# Antibody Fv mutations against a sigma factor region 4 protein

The target is a bacterial RNA polymerase sigma factor 70 region 4 type 2 domain-containing protein: MSAVIASEAARARMMMEQLPEKQRLAIAFRIDEGMSFREVGEMIGSSESAARVNYFHGIRRLRDLME

The starting Fv, with each chain numbered sequentially: VH: QVQLKESGPGLVAPSQSLSITCTVSGFSLPIYFPSWIRQPPGKGLEWLGVIISDDFTSYNSAFLSRLSISKDNSKSQVFLKMNSLQTDDTAIYYCVRDISSTDAVWGAGTTVTVSS VL: DVLMTQTPLSLPVSLGDQASISCRSSQSLLDSDGDNYLEWYLQKPGQSPQLLIYKGSNRYSGVPDRFSGSGSGTDFTLKINRVEAEDLGLYYCFQSYDLPFTFGGGTKLEIK

This is the structural model for those sequences.
Amino acid sequence: MSAVIASEAARARMMMEQLPEKQRLAIAFRIDEGMSFREVGEMIGSSESAARVNYFHGIRRLRDLME
Amino acid sequence: QVQLKESGPGLVAPSQSLSITCTVSGFSLPIYFPSWIRQPPGKGLEWLGVIISDDFTSYNSAFLSRLSISKDNSKSQVFLKMNSLQTDDTAIYYCVRDISSTDAVWGAGTTVTVSS
Amino acid sequence: DVLMTQTPLSLPVSLGDQASISCRSSQSLLDSDGDNYLEWYLQKPGQSPQLLIYKGSNRYSGVPDRFSGSGSGTDFTLKINRVEAEDLGLYYCFQSYDLPFTFGGGTKLEIK
Repeated sequence: MSAVIASEAARARMMMEQLPEKQRLAIAFRIDEGMSFREVGEMIGSSESAARVNYFHGIRRLRDLME
Repeated sequence: QVQLKESGPGLVAPSQSLSITCTVSGFSLPIYFPSWIRQPPGKGLEWLGVIISDDFTSYNSAFLSRLSISKDNSKSQVFLKMNSLQTDDTAIYYCVRDISSTDAVWGAGTTVTVSS
Repeated sequence: DVLMTQTPLSLPVSLGDQASISCRSSQSLLDSDGDNYLEWYLQKPGQSPQLLIYKGSNRYSGVPDRFSGSGSGTDFTLKINRVEAEDLGLYYCFQSYDLPFTFGGGTKLEIK
């Protein structure tokens, strides 16, 4: 169980390197740091709206890469 | 197999509220982003909104004051609520898994007629 | 909001003709990573819409090569090189560049 979960997390991190930078950062700040989308925007240098869209596309692209 | 099935009231009187339930199967609802889209008779598609999480929804600006999208992951259900219906809200209403994705899946749609 | 203007609204053709559909956005759909967030969909009679083109010019898997998408920024074109009967229906452009996402008004490809 733990090894399978750790393996999928490691695979997801490898696939995240294939994402455009703002999409990768939006996911990381939202998921890993627990930031609001307004805060994600501030960290990336974008609007809140752009942070939401980058998250949306990043997650979908990551799912496609993971299969 | 991935399926989405809309269930709505069919006929609704003007000024009343619409509630449609989309029941999904064959995929894990929490990691997908359901959208609602409608198509009035003889007209084009209208994107109504998307739910990404309980605190992340986005709506078509024309419907912002009267439209609500929510979901219940444990029941595998996505909900559309629309208040203050008018006759021009008559349409086929679709729920869609991940519009603008190469693995998008559409429901068959449910027809809602708003008539007195 | 991003307004999507699609022309023509109705496009009557003979089978074998080339068809061309235009989509214009009120703002650029080209992002900083070089991608255009513009899709083309076909809705055949009695069916749900199906994806044809994503990111402005990429054909989705299984889509015949007679379909091509071109353009960037605010002006996009879908071309069908030689129209077949199975290509008839409603065509939509759709932007996923900014929320709320929006469809174009649609183009009905039909036999004249």

All structures and binding outcomes here are computer predictions, not measurements.

## CDR-H1, CDR-L1 and the target's His57 to Arg63 stretch

The first variant combines heavy I31T/I99L with light Y37E. Heavy Ile31 rests against target Arg63 and makes a backbone hydrogen bond to it, while heavy Ile99 grazes target Phe56 and Arg60. Light Tyr37 hydrogen-bonds to target Gln23 and lies against His57.

Predicted binding is reduced, so the starting design remains the reference. Heavy Thr31 keeps only the backbone bond, and light Glu37 keeps target His57 but loses Gln23. An acid may be poorly suited to that spot, though any of the three mutations could be responsible.

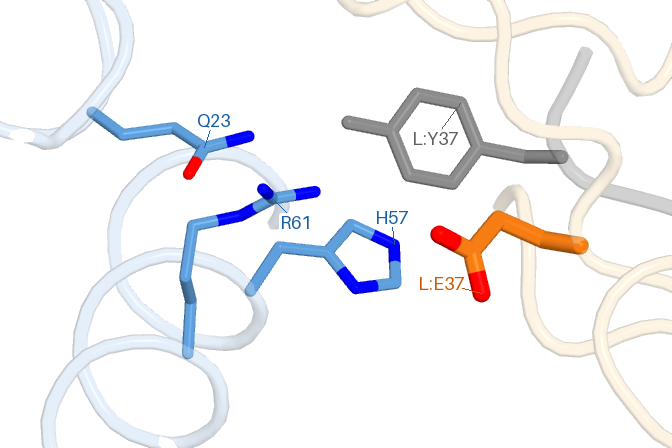
Light Y37E near target Gln23, His57 and Arg61, with the old side chain gray, the new one orange and target residues blue. Here and below, any dashes link polar atoms that lie close in one sampled model; some don't hold up in repeat predictions, and the text doesn't count them.

Next, heavy Y32L is paired with light Y97R. Heavy Tyr32 leans on target Arg63, and light Tyr97 just brushes target Val53.

Predicted affinity increases, making this the reference. Both new residues keep those contacts. Heavy Phe33 gains target Tyr55 and heavy Ile52 gains target Phe37, while heavy Ile31 lets go of target Arg63. The benefit may come from neighbours repacking, but cannot be assigned to either mutation.

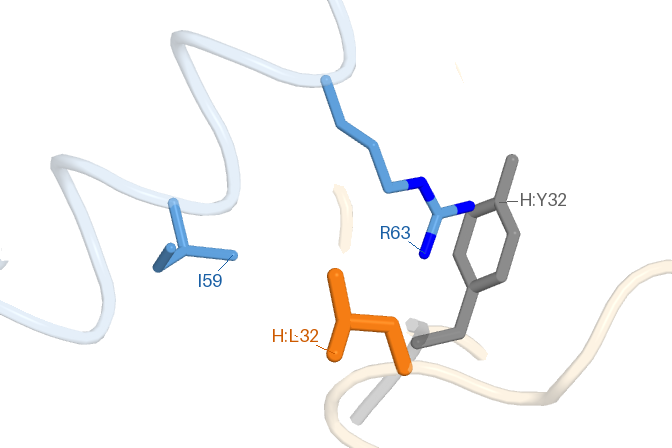
Heavy Y32L beside target Ile59 and Arg63.

Heavy F33Y/D55L alters a ring that contacts target Tyr55, Phe56, Ile59 and Arg60, and an aspartate that forms a salt bridge with target Arg30.

The variant scores below the reference and is dropped. The pose shifts, with heavy Tyr33 reaching target Arg63 but leaving Tyr55 and Phe56. Heavy Leu55 holds target Arg30 through packing and a backbone hydrogen bond. The added hydroxyl may fit the aromatic patch poorly, or the lost charge pair may matter.

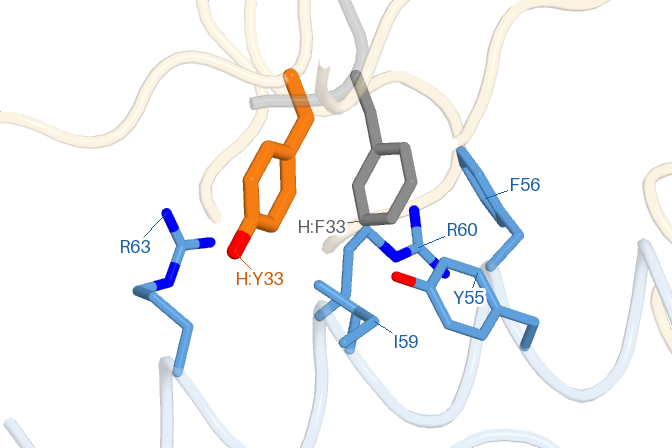
Heavy F33Y with target Tyr55, Phe56, Ile59, Arg60 and Arg63.

Heavy S100G comes with light Y37L. The serine only skims target Arg60, whereas the tyrosine still engages target Gln23 and His57.

Computed binding goes up, and both mutations are kept. In a shifted pose, light Leu37 hardly reaches target His57, but heavy Val50 meets target Phe56, and heavy Ile31 and Phe33 gain target Arg63. Smaller side chains may let the Fv settle differently. The bond to target Gln23 looks dispensable, so its loss alone is a weak explanation for the first variant.

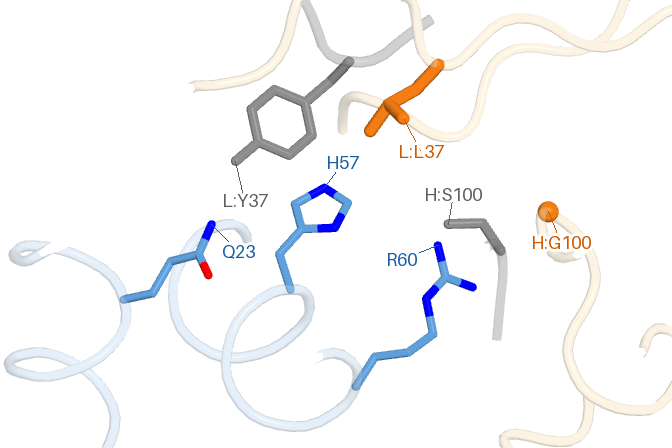
Light Y37L and heavy S100G with target Gln23, His57 and Arg60.

## CDR-H2 and the surface around target Arg52 and Phe56

Heavy F33D/F56L/G100N replaces two rings and the new glycine. Heavy Phe33 covers target Phe56, Ile59, Arg60 and Arg63, heavy Phe56 sits among target Phe37, Arg52, Tyr55 and Phe56, and heavy Gly100 grazes target Arg60.

Predicted affinity decreases sharply, and the reference stands. Heavy Leu56 keeps its predecessor's partners, but heavy Asp33 trades all its packing for a salt bridge to target Arg63. Putting a charge on that nonpolar patch is the likeliest cost, although it is not tested alone.

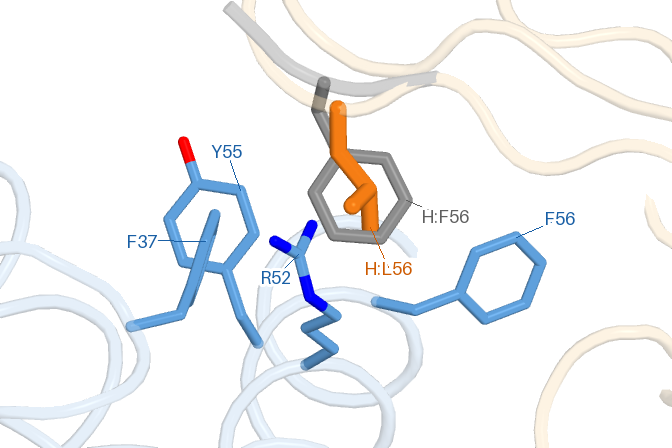
Heavy F56L among target Phe37, Arg52, Tyr55 and Phe56.

Heavy P34V/S58E is tried with light L99F. Heavy Pro34 has no lasting target contact, heavy Ser58 scarcely reaches target Arg52, and light Leu99 rests on target Phe56.

Predicted binding is improved, and all three mutations enter the reference. Heavy Glu58 forms a salt bridge with target Arg52, and light Phe99 spans target Val53 and Phe56. Charge pairing and broader hydrophobic coverage are both plausible contributors, as is an indirect effect of removing the proline.

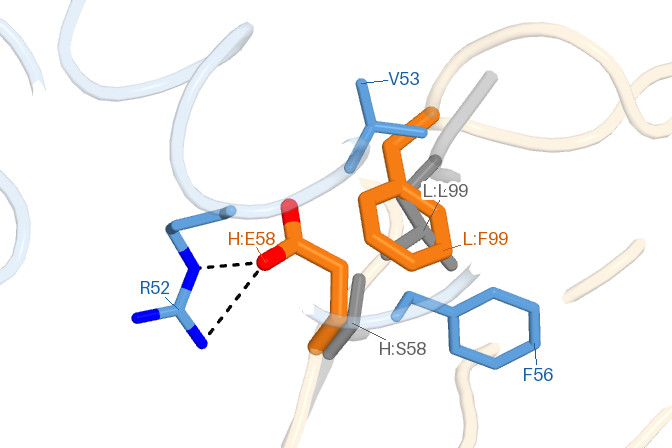
Light L99F and heavy S58E with target Arg52, Val53 and Phe56.

## CDR-L1, CDR-H3 and target Arg60, Arg61 and Arg63

Heavy D54T with light D33N removes two acids. Heavy Asp54 makes no consistent contact, while light Asp33 pairs with target Arg61.

Predicted binding is essentially unchanged, and neither is adopted. Light Asn33 loses the salt bridge and only brushes target Pro20 and Arg61. That bridge may be worth little, as is common when water competes for the charges.

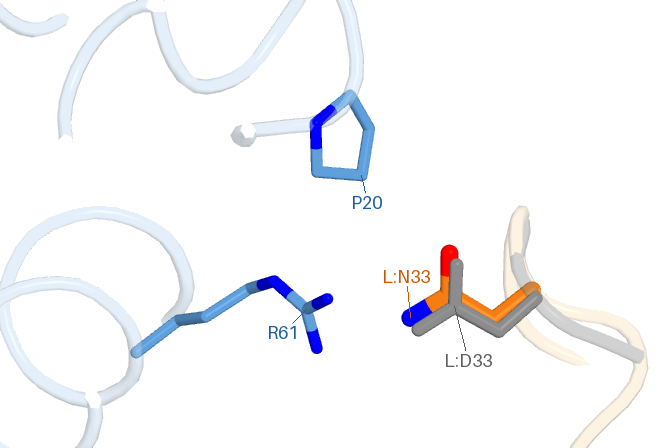
Light D33N near target Pro20 and Arg61.

Heavy I99L is combined with light D98Y. The isoleucine makes a backbone hydrogen bond to target Arg60, and the aspartate lightly touches target Val53.

This variant scores about level with the reference, which stays. Heavy Leu99 preserves the bond, as a main-chain interaction readily allows, and light Tyr98 remains marginal. Neither side chain seems to add much.

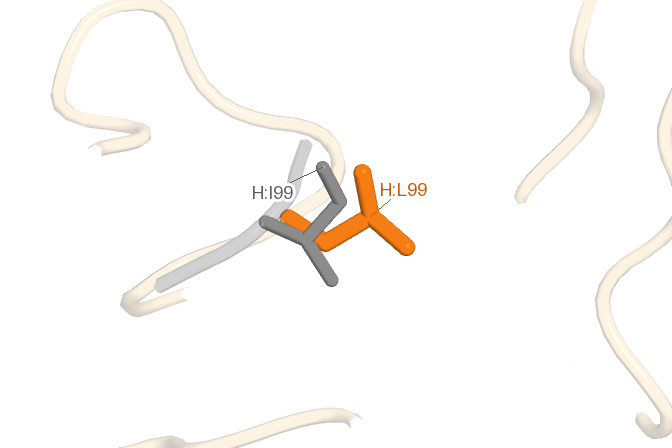
Heavy I99L in close-up.

Heavy I31V/D98W changes an isoleucine that now has no steady contact and an aspartate that bridges target Arg60 and Arg63.

The pair is predicted to weaken binding greatly and is discarded. Heavy Trp98 lies against target Arg63 but cannot replace the salt bridges, and heavy Ile99 loses its bond to target Arg60. Since heavy Val31 also stays clear of the target, exchanging the acid for a bulky ring is the probable cause.

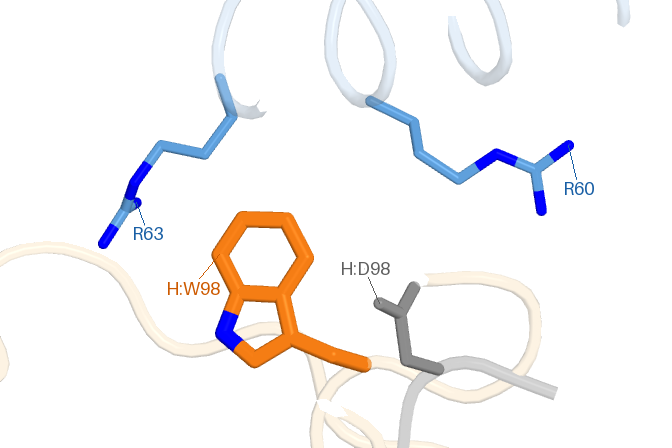
Heavy D98W with target Arg60 and Arg63.

Heavy S101T accompanies light S32D/D33N. Heavy Ser101 skims target Arg60, light Ser32 sits against target Pro20, and light Asp33 pairs with target Arg61.

Computed binding holds about steady, leaving the reference in place. Heavy Thr101 fits more closely against target Arg60 and light Asp32 keeps target Pro20, while the Arg61 bridge disappears. These effects may be small, or may cancel.

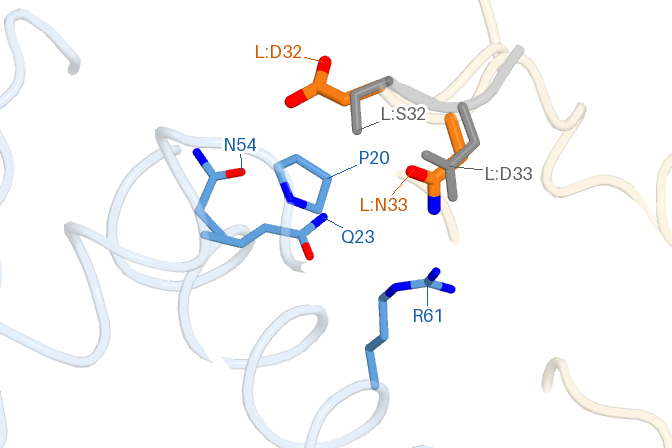
Light S32D/D33N with target Pro20, Gln23, Asn54 and Arg61.

## CDR-H2, CDR-L3 and the interface edges

Heavy F56D/E58Y is joined by light R97H. Heavy Phe56 nestles among target Phe37, Arg52, Tyr55 and Phe56, heavy Glu58 pairs with target Arg52, and light Arg97 makes a backbone hydrogen bond to target His57.

The result scores far below the reference and is rejected. Heavy Asp56 takes over the bridge to target Arg52 but loses Tyr55 and Phe56. Heavy Tyr58 merely leans on that arginine, and light His97 lacks the backbone bond. A relocated salt bridge apparently cannot make up for the lost packing and hydrogen bonding.

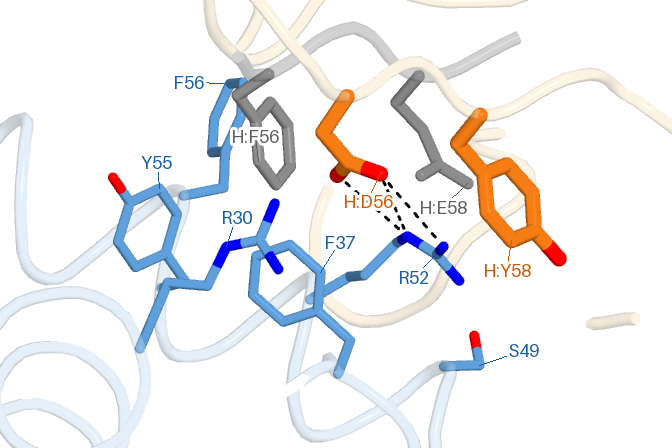
Heavy F56D/E58Y with target residues including Phe37, Arg52, Tyr55 and Phe56.

Heavy L32A/T102S trims two residues that have no stable target contact in the reference.

Predicted affinity hardly moves, so neither is retained. Heavy Ala32 grazes target Arg63, heavy Ile31 regains its backbone bond to it, and heavy Ile52 reaches target Ile59. The leucine seems unnecessary in this pose.

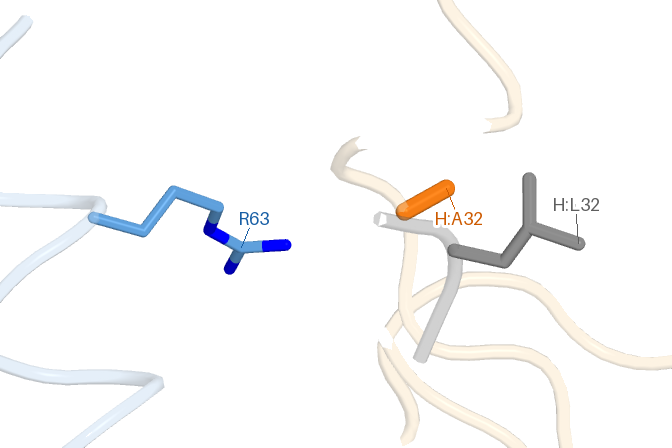
Heavy L32A beside target Arg63.

Heavy L32A is then paired with light D33N, changing the same disengaged leucine and the aspartate that bridges to target Arg61.

Predicted binding is about the same, and the reference holds. The bridge goes, while heavy Ile31 gains packing and a backbone bond with target Arg63. Contacts at these edges appear to come and go at little cost.

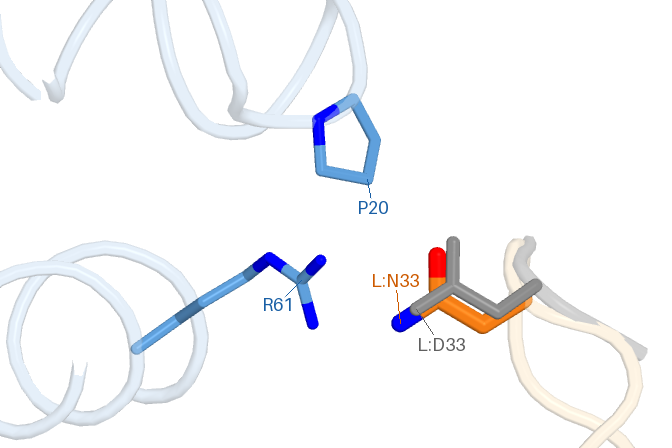
Light D33N alongside target Pro20 and Arg61.

Heavy E58S/G100S with light F99L restores three starting residues. Heavy Glu58 pairs with target Arg52, heavy Gly100 brushes target Arg60, and light Phe99 covers target Val53 and Phe56.

Computed binding goes down, and the reversions are dropped. Heavy Ser58 loses the salt bridge, although heavy Ser100 hydrogen-bonds to target Arg60 and light Leu99 keeps both partners. This points toward the glutamate being useful, without isolating it.

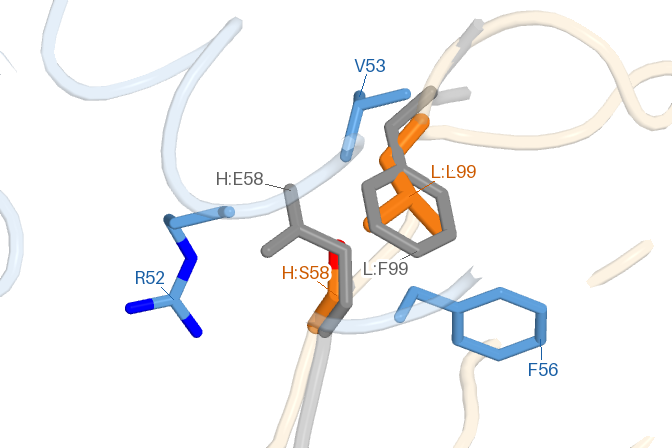
Light F99L and heavy E58S near target Arg52, Val53 and Phe56.

Heavy I31T is tested with light D33N. The isoleucine has no persistent partner, and the aspartate pairs with target Arg61.

There is no clear change in predicted affinity, and the reference is kept. Heavy Thr31 makes a backbone hydrogen bond to target Arg63, while light Asn33 gives up the bridge. Every variant containing light D33N comes out level, which suggests that this charge pair is optional.

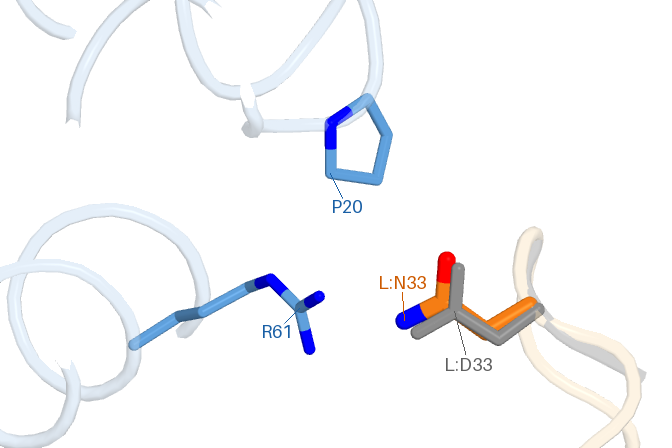
Target Pro20 and Arg61 around light D33N.

## The loops surrounding target Phe56 and Arg60

In heavy I52M/D98V/S101E, the original isoleucine contacts target Phe56, the aspartate bridges target Arg60 and Arg63, and the serine skims target Arg60.

Predicted binding is strongly reduced, and the variant is set aside. The pose shifts, and heavy Met52 spreads over target Tyr55, Phe56 and Ile59, while heavy Phe33 and Phe56 both lose target Phe56. Heavy Glu101 pairs with target Arg61 but approaches the like charge of target Asp64. Heavy Val98 forms neither salt bridge, a loss shared with heavy D98W and a likely contributor.

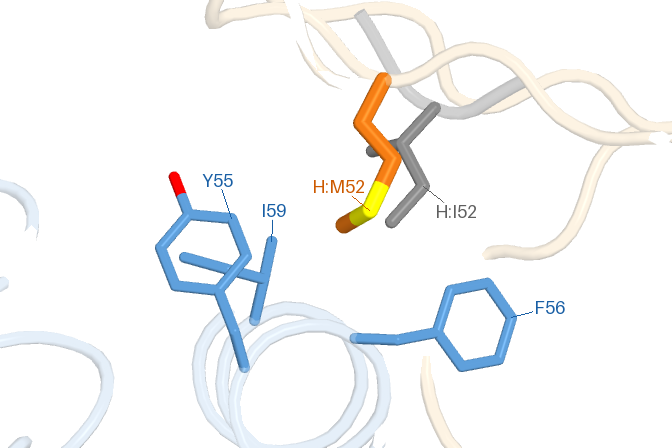
Heavy I52M with target Tyr55, Phe56 and Ile59.

Heavy F33M is combined with light S96N/F101I. Heavy Phe33 contacts target Phe56, Ile59, Arg60 and Arg63, light Ser96 makes a backbone hydrogen bond to target His57, and light Phe101 presses against target Phe56.

Computed binding goes down steeply, so the reference is unchanged. Heavy Met33 retains only target Phe56 and Arg60, light Asn96 loses the bond, and light Ile101 hardly reaches its partner. Thinner packing around target Phe56 probably explains part of the drop.

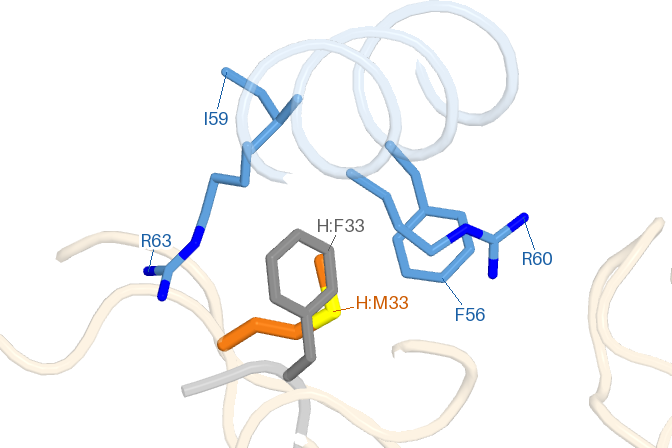
Heavy F33M with target Phe56, Ile59, Arg60 and Arg63.

## The whole interface

The best design carries heavy Y32L/P34V/S58E/S100G and light Y37L/Y97R/L99F. It scores far above the start, and its interface is predicted with confidence.

Its sequence: VH: QVQLKESGPGLVAPSQSLSITCTVSGFSLPILFVSWIRQPPGKGLEWLGVIISDDFTEYNSAFLSRLSISKDNSKSQVFLKMNSLQTDDTAIYYCVRDIGSTDAVWGAGTTVTVSS VL: DVLMTQTPLSLPVSLGDQASISCRSSQSLLDSDGDNLLEWYLQKPGQSPQLLIYKGSNRYSGVPDRFSGSGSGTDFTLKINRVEAEDLGLYYCFQSRDFPFTFGGGTKLEIK

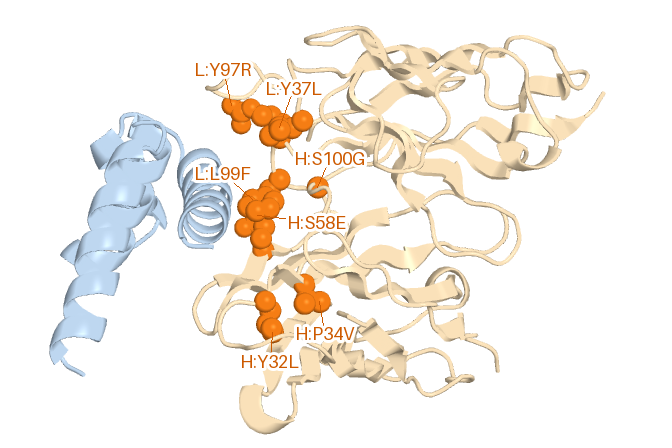
The final complex, with the target pale blue, the binder pale orange and side chains that differ from the start as orange spheres.

The predictions favor a hydrophobic collar around target Phe56, built from heavy Phe33 and Phe56, light Phe99 and Phe101, and the aliphatic heavy Val50 and Ile52. Beside it they favor two acids: heavy Asp98 for target Arg60 and Arg63, and heavy Glu58 for target Arg52. Backbone hydrogen bonds complete the site, from heavy Thr57 to target Arg52, heavy Ile99 to target Arg60, and light Ser96 and Arg97 to target His57. The smaller heavy Gly100 and light Leu37 are favored as a pair.

Heavy positions 31 and 32 and light positions 32, 33 and 98 appear tolerant. Because mutations always come in groups, each assignment is an inference. Still, the predictions argue against replacing heavy Phe33, even with tyrosine, removing the charge at heavy 98, or putting an acid at heavy 56, even when it gains a salt bridge.